# Tuning a nanobody against the acetoacetate metabolism regulator

The target is the acetoacetate metabolism regulator of Escherichia coli, a two-component response regulator.

Target sequence: MTAINRILIVDDEDNVRRMLSTAFALQGFETNCANNGRTALHLFADIHPDVVLMDIRMPRWTASRH

Starting nanobody, numbered sequentially along its chain: QVQLQESGGGLVQAGGSLRLSCTYSGQTSSIDLLGWFRQAPGKERETVATIYTDDGSTQYADAVKGRFTISRDNAKDTVYLEMNSLKPEDTAVYYCASVMRSRSGLWRRNWGQGTQVTVSS

Predicted structure:
């Protein structure tokens, strides 16, 4: 499968990061999160995400579901 | 690692009630989210209800709001699904799920084995 498996969520609000990370994990993705761009760059290099979701105030989802 | 074991399923008439239990063991302090899913024959597995372990906040699928209640007994390492006003449409295998960080630092989902709920008309 060439599907998206790993998602990095970048958002400065704690509740948004936790909610999105756990919601995507419930759908079968592997997830991690960062609260700023510097940490996100370090995590990007470490986890090799397939998708990065940034600065999501109101959810507009473009990531595929599985 | 966390193991999940469901129980409490069975056959019940429409309008009846059941309570499902899911006992979790292993690295239980690492669990961030617990939930119930269901899968009817020929359909995809769908979310029913979830509960966060830190503040107890809950979410429900629209189809079960007002009828189902998720709750947690931390002393018994058990999450419950109280199902009232059951309908034939609720017939499914119900699965317990957990979300926790793995050793790699990534959140991942784990499944239980499932318990059958059958609601007759």
């Amino acid at each position: 499968m060439t599907a998206i498996n790993r998602i990095l969520i970048v958002d400065d609000e704690d509740n948004v990061r936790r909610m999105l990370s756990t919601a995507f994990a419930l759908q079968g993705f592997e997830t991690n999160c960062a609260n700023n761009g510097r940490t996100a760059l370090h995590l990007f290099a470490d986890i090799h995400p397939d998708v990065v979701l940034m600065d999501i105030r109101m959810p507009r989802w473009t990531a595929s579901r599985h | 690692q966390v193991q999940l074991q469901e129980s409490g399923g069975g056959l019940v008439q429409a309008g009846g009630s059941l309570r499902l239990s899911c006992t979790y063991s292993g690295q239980t302090s690492s669990i961030d989210l617990l939930g119930w899913f269901r899968q009817a024959p020929g359909k995809e597995r769908e979310t029913v209800a979830t509960i966060y372990t830190d503040d107890g906040s809950t979410q429900y699928a629209d189809a079960v709001k007002g009828r189902f209640t998720i709750s947690r007994d931390n002393a018994k390492d058990t999450v419950y699904l109280e199902m009232n006003s059951l309908k034939p449409e609720d017939t499914a295998v119900y699965y317990c799920a957990s979300v926790m960080r793995s050793r790699s630092g990534l959140w991942r989902r784990n499944w239980g084995q499932g318990t059958q709920v059958t609601v007759s008309s």

All structures and binding effects described here are computed predictions, not experimental measurements.

## Round 1

Q: The binder's Tyr52, in CDR2, rests against the target's Arg18 and Thr22 and hydrogen-bonds to the latter. In CDR3, the backbone of Gly105 hydrogen-bonds to target Asn32. What does Y52W + G105A do?

A: Predicted affinity falls, so the starting design remains the reference. The variant cannot be placed reliably on the target. Either added bulk or the loss of glycine's flexibility could be responsible.

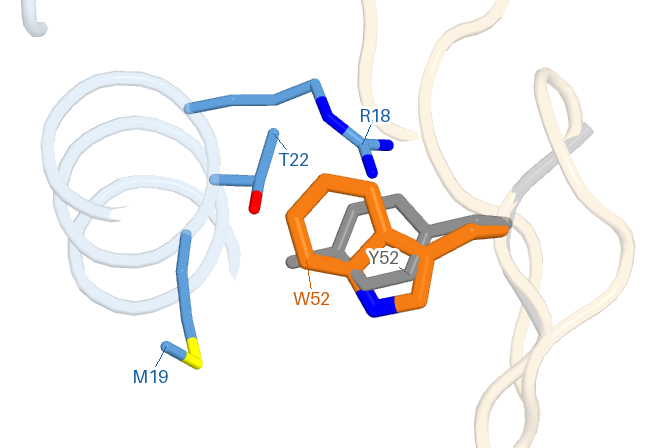
Y52W overlaid on the reference pose near target Arg18, Met19 and Thr22, with the old side chain gray, the new one orange and target residues blue. In every panel, a dashed line is a polar contact in that particular model; the description keeps to bonds found in a majority of the models.

## Round 2

Q: Binder Asp55 (CDR2) forms a salt bridge with target Arg18, while binder Arg109 (CDR3) lies against target Leu26 and hydrogen-bonds to its backbone. How does D55P + R109I fare?

A: It is predicted to bind more weakly and is dropped. No trustworthy pose emerges. Neither new side chain can make the old polar bonds, and proline may also distort CDR2.

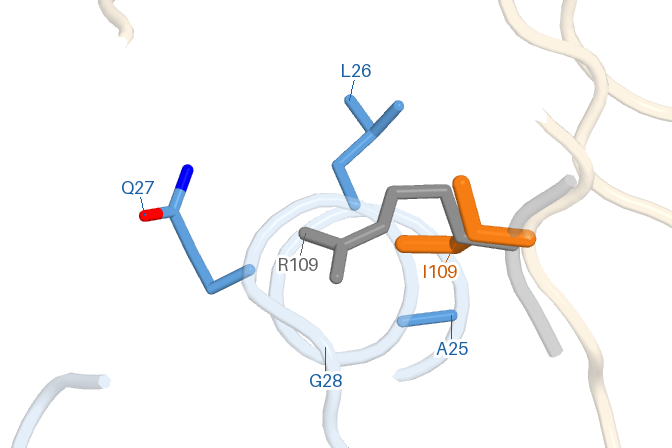
R109I overlaid on the reference pose, beside target Ala25, Leu26 and Gln27.

## Round 3

Q: Binder Trp107 (CDR3) touches target Ser21, Asn32 and Cys33 and pairs backbone to backbone with Thr31. Binder Arg109 contacts target Leu26. What follows from W107A + R109A?

A: The modelled interaction gets stronger, making this the reference. Ala107 keeps the target's Ser21 and the Thr31 backbone bond, while Ala109 nestles against target Ala25 and Leu26. Binder Asp32 and Arg101 now reach target Arg18, although Tyr52 loses target Thr22 and Leu33 loses target Leu26. Smaller side chains may let CDR3 settle differently against the target helix.

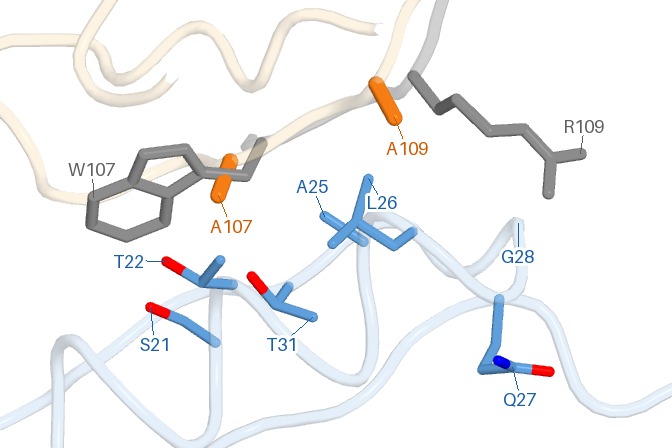
W107A + R109A with target Ser21, Ala25, Leu26 and Thr31.

## Round 4

Q: Binder Leu33 (CDR1) only grazes target Thr22, and binder Tyr52 leans on target Arg18. What is the effect of L33M + Y52D?

A: The pair is predicted to be damaging and is discarded. Met33 reaches target Leu26 and Asp52 forms a salt bridge with target Arg18, but binder Asp54 loses its own bridge to that arginine. The new acid seems merely to replace an existing partner, at the cost of an aromatic contact.

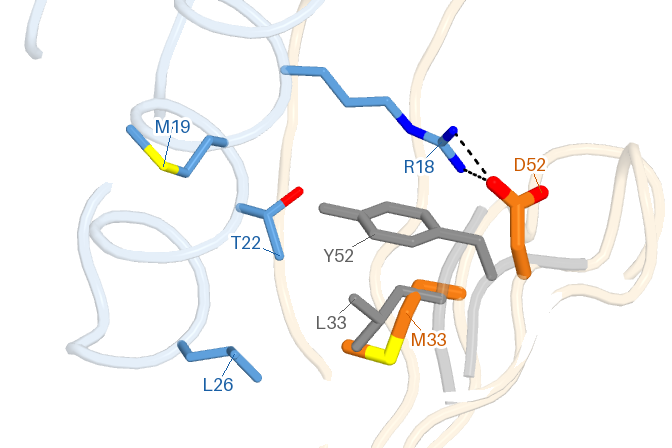
L33M + Y52D with target Arg18, Thr22 and Leu26.

## Round 5

Q: Binder Asp54 (CDR2) pairs with target Arg18, and binder Ala107 touches target Ser21 and bonds to the Thr31 backbone. What happens with D54E + A107S?

A: Predicted affinity falls sharply, and the reference stands. The binding mode becomes uncertain, so contacts offer no explanation. A longer acid or a hydroxyl in a close-fitting spot could each be the problem.

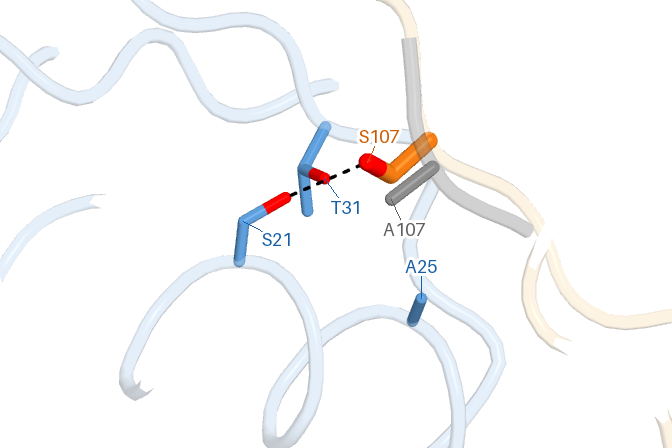
A107S with target Ser21, Ala25 and Thr31.

## Round 6

Q: In the binder's CDR3, Ser104 brushes target Cys33 and Leu106 lies against target Glu30. How does S104R + L106T compare?

A: This variant is predicted to bind more tightly and becomes the reference. Thr106 keeps target Glu30 and adds packing and a hydrogen bond with target Asn32. Arg104 finds no lasting partner, and binder Arg101 loosens its contact with target Arg18. The added grip on the target strand is a plausible cause, though neither mutation is tested alone.

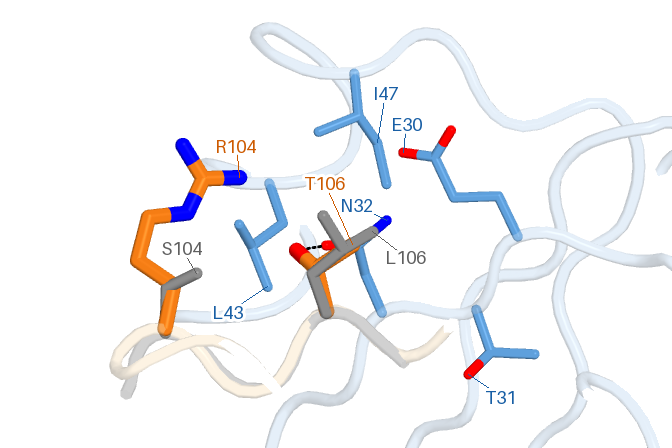
S104R + L106T with target Glu30, Asn32 and Leu43.

## Round 7

Q: Binder Val99 (CDR3) sits against target Thr22 and Leu26. Binder Arg101 hydrogen-bonds to target Ser21 and Thr22, close to the like charge of Arg18. What does V99L + R101T bring?

A: The modelled interaction gets much weaker, with no dependable pose, and both mutations are set aside. Threonine is probably too short to reproduce arginine's hydrogen bonds, and leucine may crowd the helix.

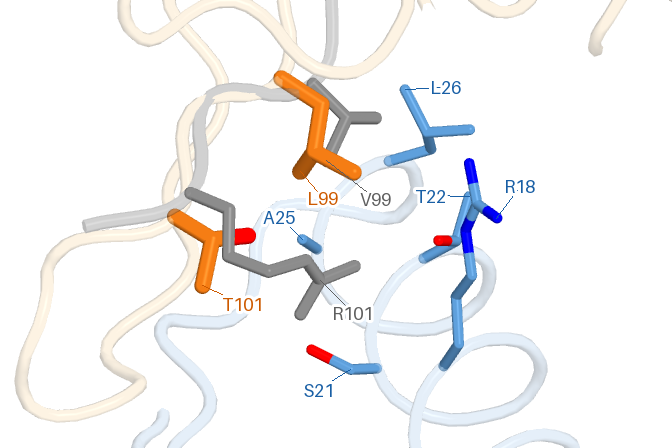
V99L + R101T with target Arg18, Ser21, Thr22 and Leu26.

## Round 8

Q: Binder Tyr52 contacts target Arg18, Arg101 bonds to target Ser21 and Thr22, and Arg108 (CDR3) rests on target Glu30. Where does Y52P + R101T + R108S lead?

A: Predicted affinity falls, leaving the reference unchanged. Pro52 and Thr101 make no persistent contact, and Ser108 only skims target Ala25 and Phe29. Binder Asp32 also loses its bridge to target Arg18. A regained bond from binder Gly105 to target Asn32 apparently cannot offset these losses.

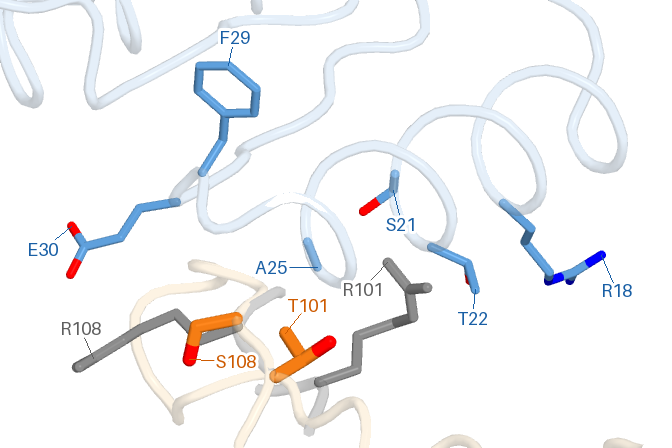
R101T + R108S with target Ser21, Thr22, Phe29 and Glu30.

## Round 9

Q: Binder Gly105 makes only glancing contact with target Thr31 and Asn32. What does G105Y do by itself?

A: It is predicted to be damaging and is not kept. Tyr105 touches target Cys33 and pairs with its backbone, and binder Ala107 regains target Ser21, but binder Thr106 no longer lies against target Asn32. This loop may need glycine's conformational freedom more than an extra contact.

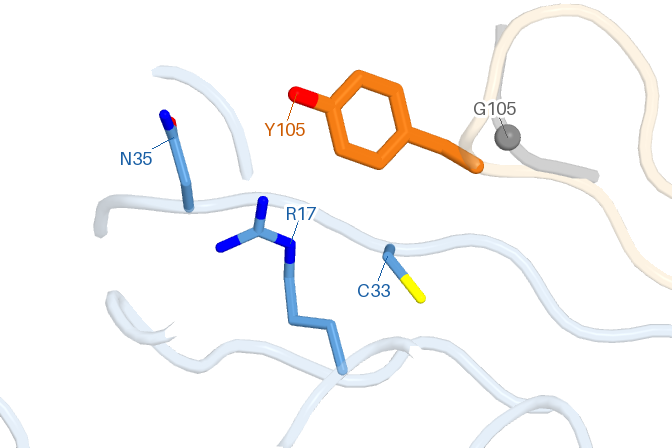
G105Y with target Arg17, Cys33 and Asn35.

## Round 10

Q: Binder Asp32 (CDR1) bridges to target Arg18, Arg101 bonds to target Ser21 and Thr22, and Ala109 touches target Leu26. How does D32Y + R101T + A109Y perform?

A: The variant is predicted to bind far more weakly and is rejected. Its position on the target is unresolved. It removes a charge pair, shortens a hydrogen-bond donor and enlarges a small residue, any of which could matter.

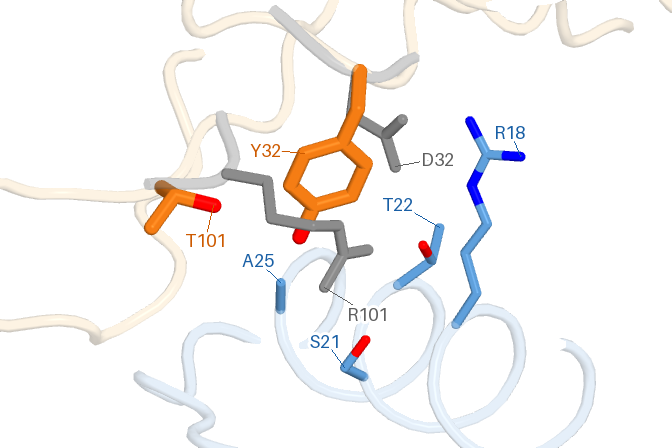
D32Y + R101T overlaid on the reference pose, near target Arg18, Ser21 and Thr22.

## Round 11

Q: Binder Asp55 and Met100 (CDR3) have no stable target contacts in the reference. Binder Thr106 touches target Glu30 and Asn32, hydrogen-bonding to the latter. What comes of D55S + M100I + T106Y?

A: Predicted affinity rises, and all three enter the reference. Tyr106 covers the same target residues without the hydrogen bond, while Ser55 and Ile100 stay out of contact. Binder Arg101 re-engages target Arg18 and Ala107 adds a bond to target Thr31, though Arg108 leaves target Glu30. The ring may suit the strand's surface, but the other mutations could help by shaping the loops.

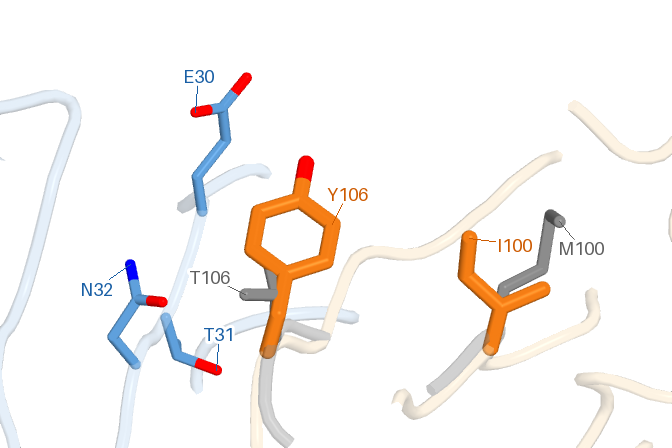
M100I + T106Y with target Glu30, Thr31 and Asn32.

## Round 12

Q: Binder Asp32 pairs with target Arg18, and binder Tyr106 lies across target Glu30 and Asn32. What is the result of D32L + Y106L?

A: The pair is predicted to be severely damaging, so the reference holds. Leu32 has no steady partner, and Leu106 trades target Asn32 for Arg6 and Ile47. Binder Arg101 also withdraws from target Arg18. Losing these interactions seems to outweigh the packing gained elsewhere.

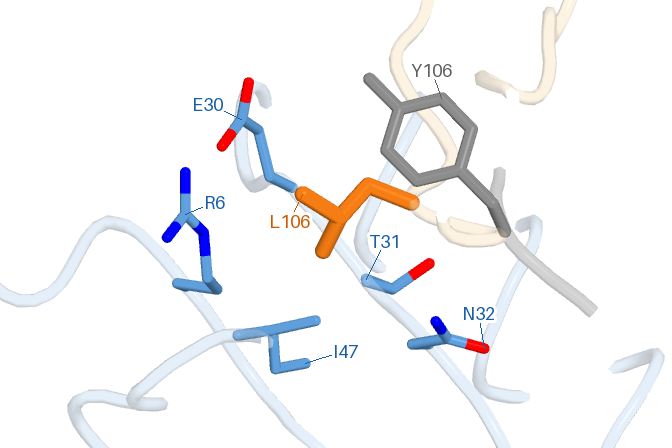
Y106L with target Arg6, Glu30, Asn32 and Ile47.

## Round 13

Q: Binder Arg101 lies along target Arg18 and hydrogen-bonds to its backbone and to Ser21 and Thr22. Binder Ala109 contacts target Ala25 and Leu26. What does R101Q + A109L change?

A: Predicted affinity falls steeply, and neither mutation is retained. No convincing complex is obtained. Glutamine removes the like-charge pairing but probably cannot span the same bonding partners, while leucine may be too large at 109.

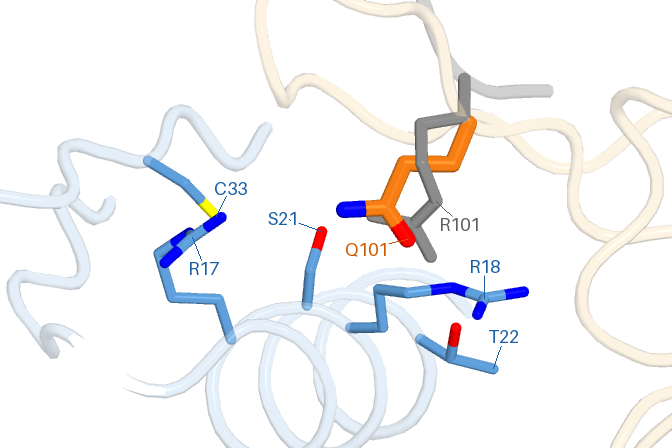
R101Q with target Arg18, Ser21 and Thr22.

## Round 14

Q: Binder Tyr52 rests on target Arg18, and binder Ala109 on target Ala25 and Leu26. How does Y52D + A109G turn out?

A: The modelled interaction gets weaker, and the reference stays. Gly109 gives up side-chain packing for a backbone bond with target Ala25, and binder Trp111 bonds to the target's Leu26 backbone. Asp52 bridges to target Arg18 while binder Asp54 again lets go, suggesting that the two acids compete.

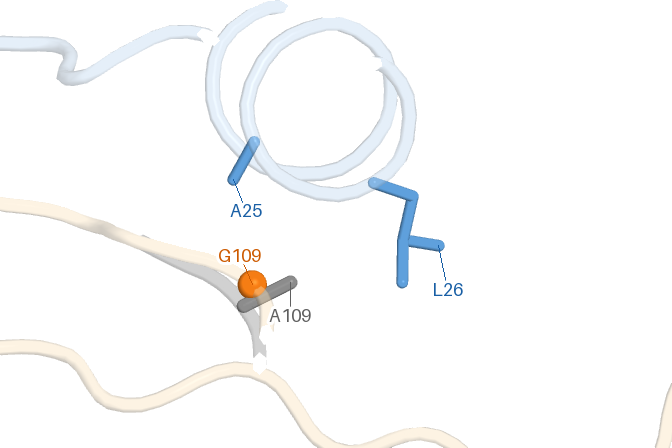
A109G with target Ala25 and Leu26.

## Round 15

Q: Binder Leu33 is in marginal contact with target Thr22. What happens with L33R alone?

A: The binder is predicted to bind much more weakly, so leucine stays. Arg33 presses against target Thr22, and binder Arg101 loses its hydrogen bonds to that residue and to the target's Arg18 backbone. A second long, positive side chain here probably disturbs Arg101.

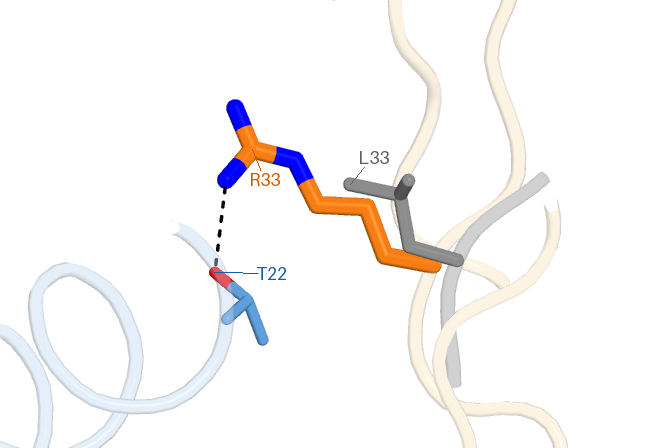
L33R with target Thr22.

## Round 16

Q: Binder Ser102, in CDR3, has no consistent contact with the target. What does S102G do?

A: It is predicted to be advantageous and joins the reference. Gly102 makes no contact either, but binder Arg104 now bonds through its backbone to target Asn32 and Cys33 and lies against Leu43. Binder Arg101 and Ala107 each give up a hydrogen bond. Glycine likely lets the loop bend so that Arg104 reaches the target.

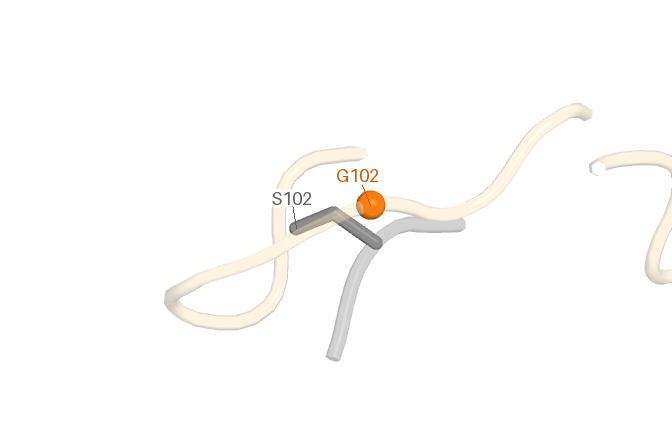
S102G, with no target residue near enough to be drawn.

## Round 17

Q: Binder Asp32 bridges to target Arg18, while binder Ala109 fits against target Ala25 and Leu26. What follows from D32E + A109R?

A: Predicted affinity falls, and the pair is left behind. Glu32 keeps the bridge and adds a bond to target Thr22. Arg109 bonds to the target's Leu26 backbone but loses Ala25. Binder Tyr52, Ala107 and Trp111 slip off target Arg18, Ser21 and Leu26, respectively, suggesting that the longer side chains unsettle the fit.

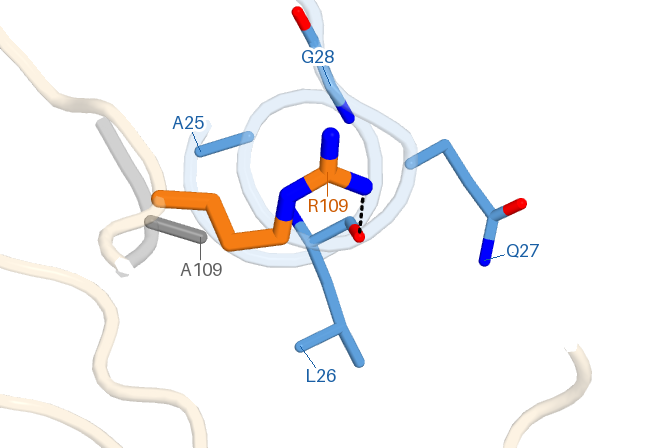
A109R with target Ala25, Leu26 and Gln27.

## Round 18

Q: Binder Arg101 engages target Arg18, Ser21 and Thr22, and Gly105 skims target Thr31 through Cys33. Binder Ala107 touches target Ser21 and bonds to the Thr31 backbone. How does R101D + G105R + A107F fare?

A: The modelled interaction gets far weaker, and the reference is kept. Asp101 finds no stable partner, despite carrying the opposite charge to target Arg18. Phe107 adds contact with target Cys33. Arg105 takes over the backbone bonds to target Asn32 and Cys33, while binder Arg104 loses them along with target Leu43. The new contacts appear to displace established ones.

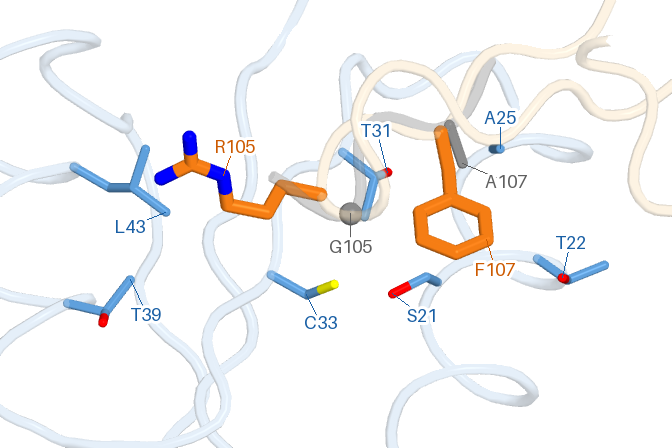
G105R + A107F with target Ser21, Thr31, Cys33 and Leu43.

## Round 19

Q: Binder Arg104 contacts target Asn32, Cys33 and Leu43 and forms a salt bridge with Asp46. Binder Ala107 meets target Ser21 and Thr31, and Ala109 meets target Ala25 and Leu26. What does R104S + A107S + A109R do?

A: The combination is predicted to be highly damaging and is dropped. No reliable pose is found. Serine cannot replace the salt bridge, and altering both alanines may spoil the close fit, but the effects cannot be separated.

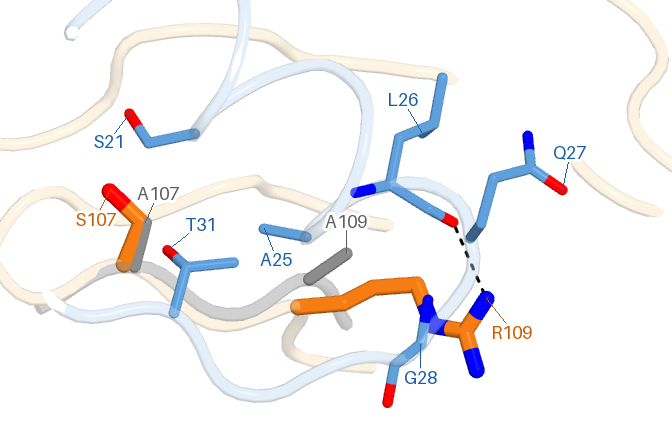
A107S + A109R with target Ser21, Ala25, Leu26 and Thr31.

## What the predictions favor

The best design is the reference from round 16, carrying D55S + M100I + S102G + S104R + L106Y + W107A + R109A. It has a confidently modelled interface and is predicted to bind far more tightly than the starting nanobody.

Final sequence: QVQLQESGGGLVQAGGSLRLSCTYSGQTSSIDLLGWFRQAPGKERETVATIYTDSGSTQYADAVKGRFTISRDNAKDTVYLEMNSLKPEDTAVYYCASVIRGRRGYARANWGQGTQVTVSS

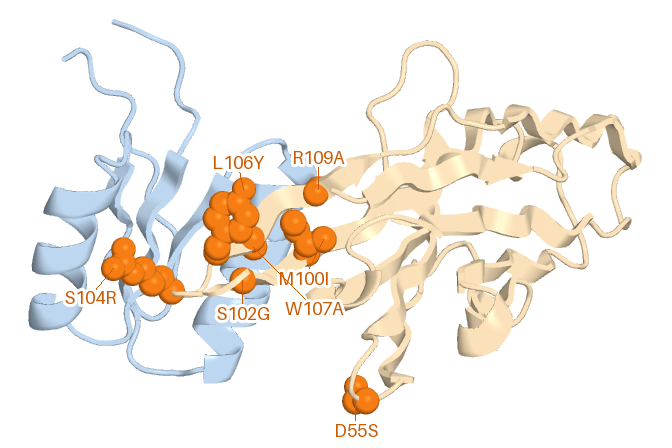
The final complex, with the target pale blue, the binder pale orange and side chains that differ from the start shown as orange spheres.

On the target's helix, the predictions favor surrounding Arg18 with binder Asp32, Asp54 and the ring of Tyr52. They also favor the long reach of binder Arg101, which bonds to target Ser21 and Thr22 despite the nearby like charge. Every variant replacing it fares worse, though always with other mutations present. Target Leu26 suits nonpolar packing from binder Val99, Ala109 and the framework residues Phe37 and Trp111.

Along the target's strand, the predictions favor backbone pairing from binder Ala107 to target Thr31 and from binder Arg104 to target Cys33. Arg104 also supplies a long, positive side chain for target Leu43 and Asp46, while binder Tyr106 and Arg108 cover target Glu30. Glycines at binder positions 102 and 105 seem to let CDR3 adopt this shape.

The predictions disfavor arginine at binder position 33 and tyrosine at 105, each tested alone. Combined mutations also argue against an extra acid at 52, losing the acid at 32, shortening 101, and moving away from alanine at 107 or 109.